User: The target is a DUF2732 family protein from Enterobacterales.

Target sequence: MPEHMKRQDLNRNNDTAQLTAMLNSARLEGEKHAADKCSMRLDKLAAEAANNGLSAAEIIALIREESASLDSKGGAAWN

Starting antibody Fv, with each chain numbered sequentially: VH: EVQLVESGGGLIQPGGSLRLSCAASGFTFSSVMMSWVRQAPGKGLEWVSVILVEGKTSYADSVKGRFTISRDNSKNTLYLQMSSLRAEDTAVYYCARSKLFALAYWGQGTMVTVSS VL: DIQMTQSPFTLSASVGDRVTITCRASQSNNIIVNWYQQKPGKAPKLLIYATDELQSGVPSRFSGSESGTDFTLTISSLQPEDFATYYCQQSHKGIYTFGQGTKVEIK

Expert: All structures and binding effects discussed here are computed predictions, not measurements.

User: Does the antibody bind the target better with S to N at light position 91?

Expert: No, it is predicted to bind worse. This CDR-L3 mutation replaces a small hydroxyl with a larger amide, but neither version can be placed reliably on the target, so no contact explains the drop. The starting design remains the current lead.

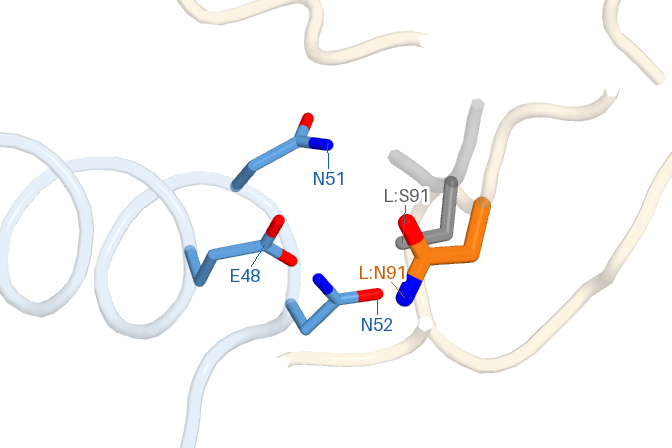
S to N at light position 91, with the old side chain in gray, the new one in orange, and target E48, N51 and N52 in blue. In every panel, a dashed line is a polar contact in that particular model; the description keeps to bonds found in a majority of the models.

User: Is H to N at light position 92 a gain-of-affinity mutation?

Expert: No, predicted affinity is about the same. The binding arrangement stays uncertain with either polar side chain at this CDR-L3 position, and the mutation is not kept.

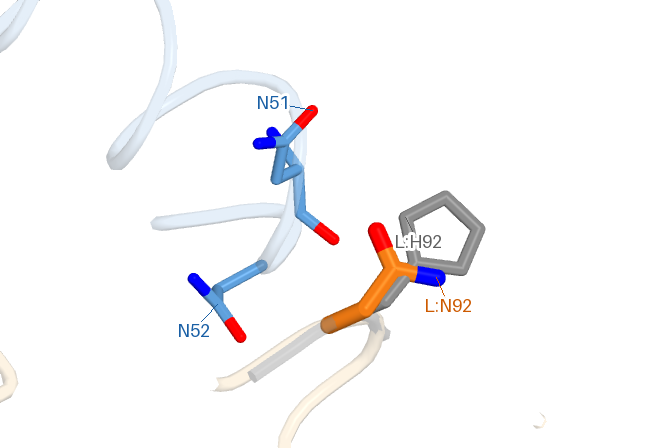
H to N at light position 92, with target N51 and N52.

User: Sort N to H at light position 30 into one of three bins: stronger binder, weaker binder, or no change.

Expert: No change, as modelled. Trading an amide for an imidazole ring in CDR-L1 still yields no dependable complex from which to read contacts. The starting design stays.

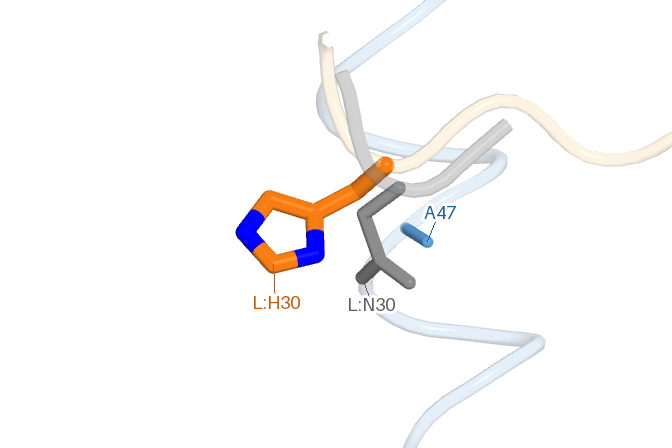
N to H at light position 30, with target A47.

User: This round pairs E to D at light position 53 with H to Y at light position 92. Should I expect them to leave binding intact, or change it?

Expert: Expect a change for the better. Where there were no reliable contacts, the antibody now has a defined position. In CDR-L2, light D53 forms salt bridges with target R41 and K44, matching an acid to a basic stretch of helix. In CDR-L3, light Y92 rests against target N51 and makes a backbone hydrogen bond to target N52.

The shorter acid may position its charge better, and tyrosine offers a broader packing surface, but neither mutation is tested alone, so neither can take the credit. Both enter the current lead.

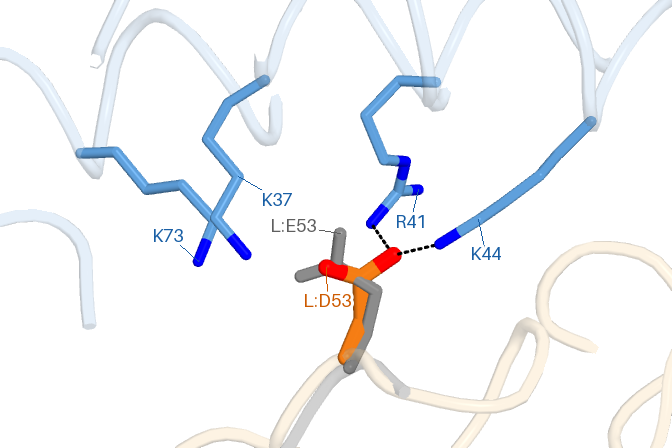
E to D at light position 53, with target K37, R41, K44 and K73.

User: I'm deciding whether to order the variant with K to Y at heavy position 99. Does it bind better or worse than the current lead?

Expert: Better; predicted binding improves. In CDR-H3, heavy K99 only lies against target E65. Tyrosine keeps that contact, adds packing with target S69, and hydrogen bonds to target R41, E66 and S69. A ring tipped with a hydroxyl that both donates and accepts hydrogen bonds plausibly suits this patch of mixed charge. Heavy Y99 is carried forward.

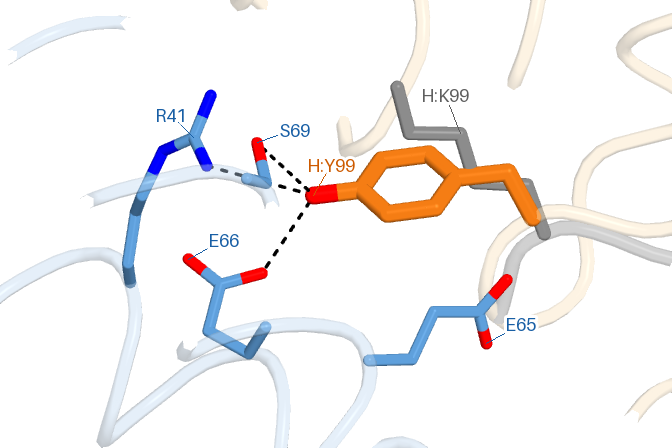
K to Y at heavy position 99, with target R41, E65, E66 and S69.

User: What does D to W at light position 52 do to the strength of the complex?

Expert: It greatly weakens the predicted complex. Light D52 in CDR-L2 forms a salt bridge with target K44, whereas the tryptophan variant has no reliable placement at all. Lost charge pairing and added bulk could both contribute. The current lead keeps its aspartate.

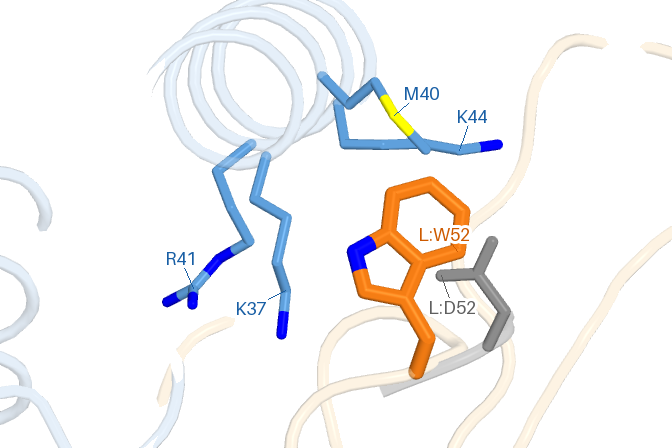
D to W at light position 52, with target K37, M40, R41 and K44.

User: Does the antibody bind better with V to L at heavy position 53?

Expert: No, computed binding is about the same. Heavy V53 in CDR-H2 grazes target A61, while the longer leucine leans on target E58. The site seems to accept either aliphatic side chain, and valine stays.

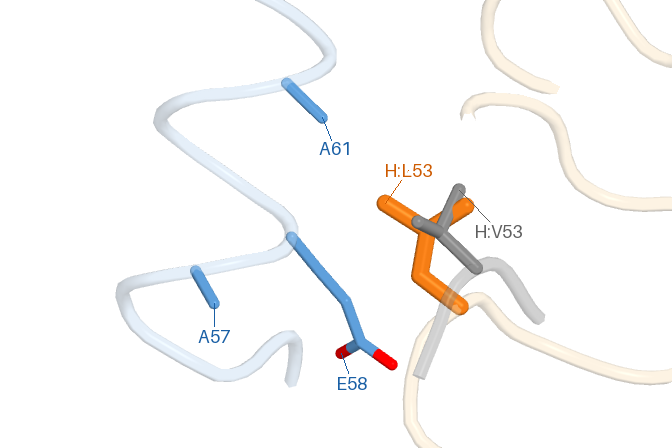
V to L at heavy position 53, with target A57, E58 and A61.

User: Does L to H at heavy position 52 bring a gain in affinity?

Expert: No, it reduces predicted affinity. Heavy L52 in CDR-H2 packs against target E58, and histidine replaces that packing with a hydrogen bond to the same residue. The bond may not repay the lost nonpolar contact and the cost of taking polar groups out of water. Leucine is retained.

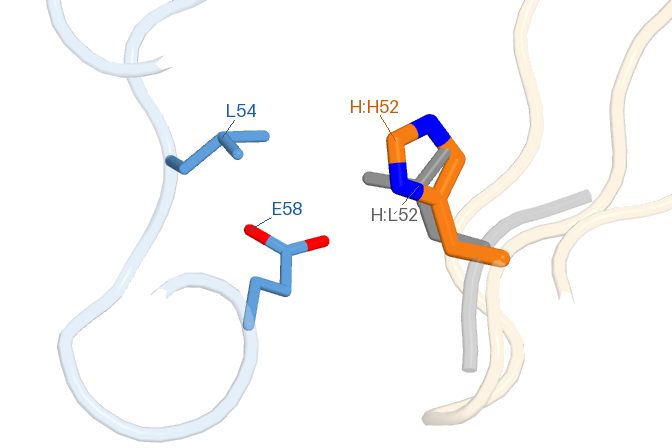
L to H at heavy position 52, with target L54 and E58.

User: Which bin fits R to H at heavy position 97: stronger binder, weaker binder, or no change?

Expert: Weaker binder, by prediction. At the base of CDR-H3, both residues only brush target E65, and the variant even gains packing between light A50 and target K44. The contacts therefore don't explain the decline. The current lead keeps heavy R97.

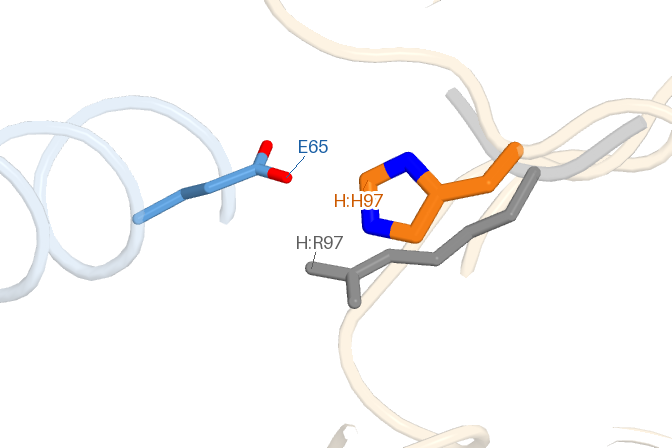
R to H at heavy position 97, with target E65.

User: Should I expect K to D at heavy position 56 to leave binding intact, or change it?

Expert: Expect a change for the worse. Heavy K56 in CDR-H2 makes only glancing contact with target G53 and E58. Aspartate puts a negative charge near that glutamate, so repulsion is a likely cause. A hydrogen bond from light Y49 to target R41 also disappears. The mutation is dropped.

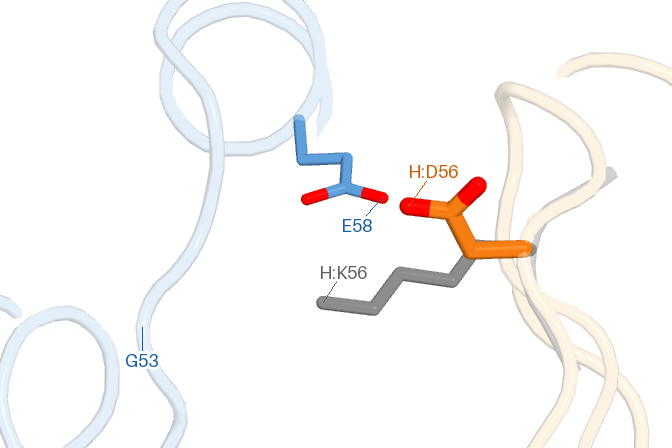
K to D at heavy position 56, with target G53 and E58.

User: Before I order the variant with D to W at light position 53, does it bind better or worse than the current lead?

Expert: Far worse; predicted binding drops sharply. In the current lead, light D53 forms salt bridges with target K37 and K44. With tryptophan, the complex loses its defined arrangement, probably because a bulky neutral ring cannot replace those pairings. The starting glutamate carries the same charge as aspartate, so side-chain length may matter too, though that remains unisolated. Light D53 stays.

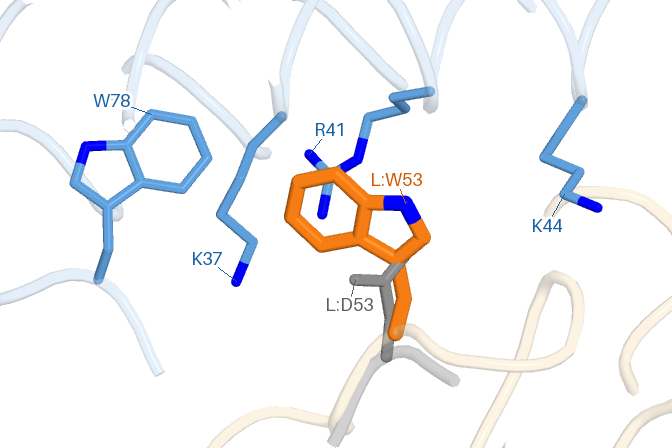
D to W at light position 53, with target K37, R41, K44 and W78.

User: What does N to L at light position 29 do to the strength of the complex?

Expert: It weakens it in the predictions. Light N29 in CDR-L1 just reaches target N51, while leucine makes no consistent contact. A polar residue may suit this edge better, but so faint a contact is a thin explanation. Asparagine is kept.

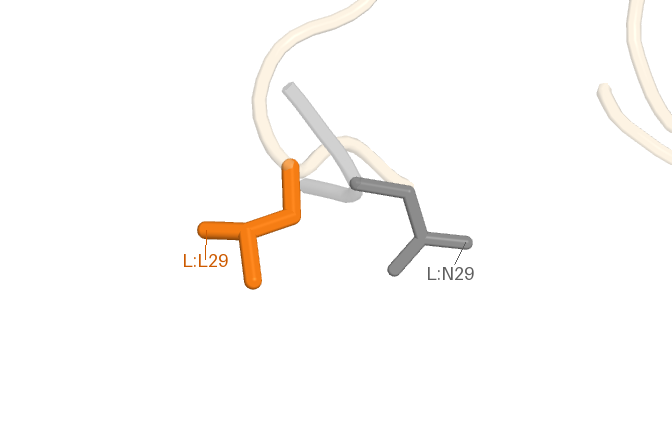
N to L at light position 29, with no target residue near enough to be drawn.

User: Does the antibody bind better with F to Y at heavy position 101?

Expert: Yes, it is predicted to bind better. Heavy F101 in CDR-H3 sits against target E48, N52 and L54. Tyrosine instead packs with target L45, E48, L62 and E66, and hydrogen bonds to that E66. Its hydroxyl may anchor the ring where it can cover leucines from both helices.

Nearby, heavy M33 gains packing with target E58, and heavy V53 gains packing with target A57 and a backbone hydrogen bond to target E58. In exchange, heavy Y99 loses its hydrogen bonds to target R41 and E66 and its packing with target S69. Heavy Y101 joins the current lead.

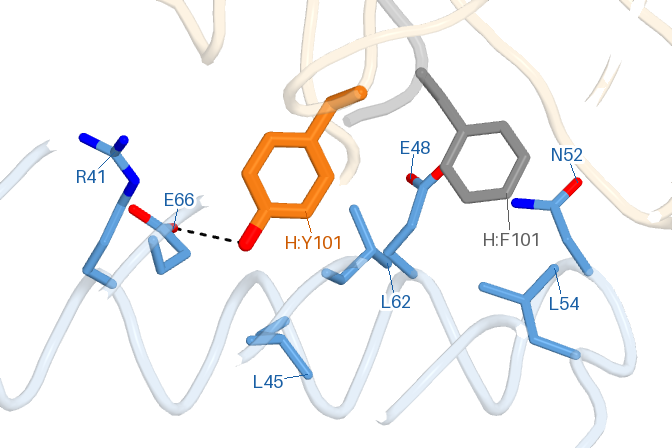
F to Y at heavy position 101, with target R41, L45, E48, N52, L54, L62 and E66.

User: Is I to L at light position 32 a gain-of-affinity mutation?

Expert: Yes, modelled affinity improves. Both isomers rest on target K44 from CDR-L1, so the difference shows up around them. Light Y49, a framework residue, now packs against and hydrogen bonds to target R41, and light A50 packs against target K44. Moving the side-chain branch away from the backbone may let these neighbours settle closer. Light L32 is carried forward.

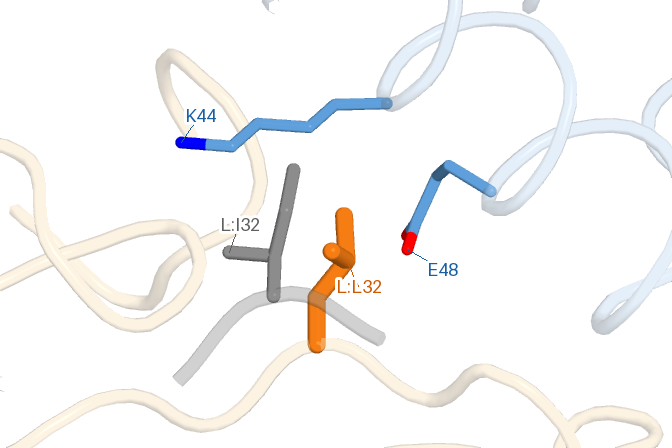
I to L at light position 32, with target K44 and E48.

User: Sort this round's mutation, M to F at heavy position 33: stronger binder, weaker binder, or no change?

Expert: A much weaker binder, as predicted. Heavy M33 in CDR-H1 lies against target E58, and phenylalanine reaches target L62 as well. Other contacts appear: heavy V53 packs with target A61, heavy R97 forms a salt bridge with target E65, and heavy Y99 hydrogen bonds to target R41.

However, heavy V53 and E54 lose their backbone hydrogen bonds to target E58, and heavy V53 comes off target A57. The rigid ring may displace CDR-H2 where flexible methionine fits, costing more than the new contacts return. Methionine stays.

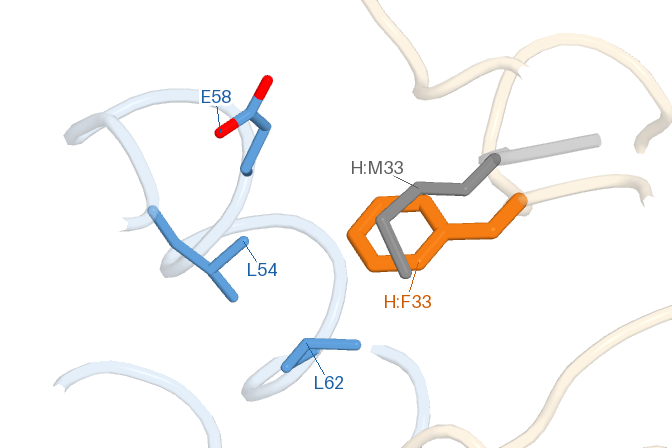
M to F at heavy position 33, with target L54, E58 and L62.

User: Which design is best overall?

Expert: The current lead, which combines K to Y at heavy position 99, F to Y at heavy position 101, I to L at light position 32, E to D at light position 53 and H to Y at light position 92. It is predicted to bind far better than the start, with moderate confidence in its interface.

Final sequence: VH: EVQLVESGGGLIQPGGSLRLSCAASGFTFSSVMMSWVRQAPGKGLEWVSVILVEGKTSYADSVKGRFTISRDNSKNTLYLQMSSLRAEDTAVYYCARSYLYALAYWGQGTMVTVSS VL: DIQMTQSPFTLSASVGDRVTITCRASQSNNILVNWYQQKPGKAPKLLIYATDDLQSGVPSRFSGSESGTDFTLTISSLQPEDFATYYCQQSYKGIYTFGQGTKVEIK

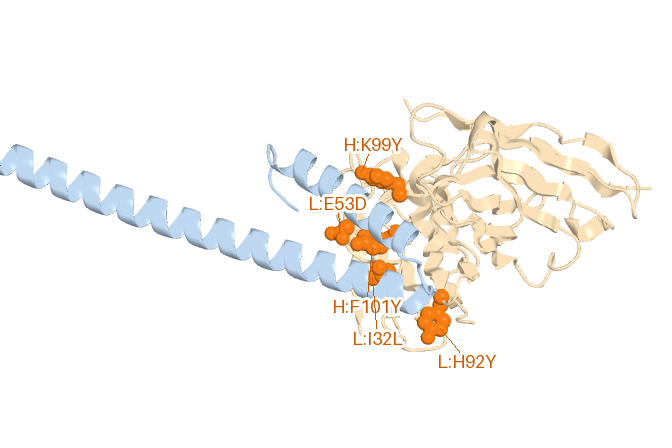
The whole final complex, with the target in pale blue, the antibody in pale orange, and side chains that differ from the start as orange spheres.

User: What does this target want from a binder?

Expert: Facing the basic patch around target R41 and K44, the predictions favor aspartates at light 52 and 53, supported by tyrosine at light 49, alanine at light 50 and leucine at light 32. The target loop at N51 and N52 is held mostly by backbone hydrogen bonds involving light 30 and 92 to 94, along with a small hydroxyl at light 91 and tyrosine packing at light 92.

On the heavy chain, they favor tyrosine at 101, covering target L45 and L62 while bonding to target E66, with tyrosine at 99 and leucine at 100 against target E65. Around target A57 and E58, they favor flexible methionine at heavy 33, aliphatic residues at heavy 52 and 53, and intact backbone hydrogen bonds from heavy 53 and 54.

They disfavor tryptophan in place of either CDR-L2 aspartate and phenylalanine at heavy 33 most strongly. They also advise against aspartate at heavy 56 beside target E58, histidine at heavy 52 or 97, leucine at light 29 and asparagine at light 91.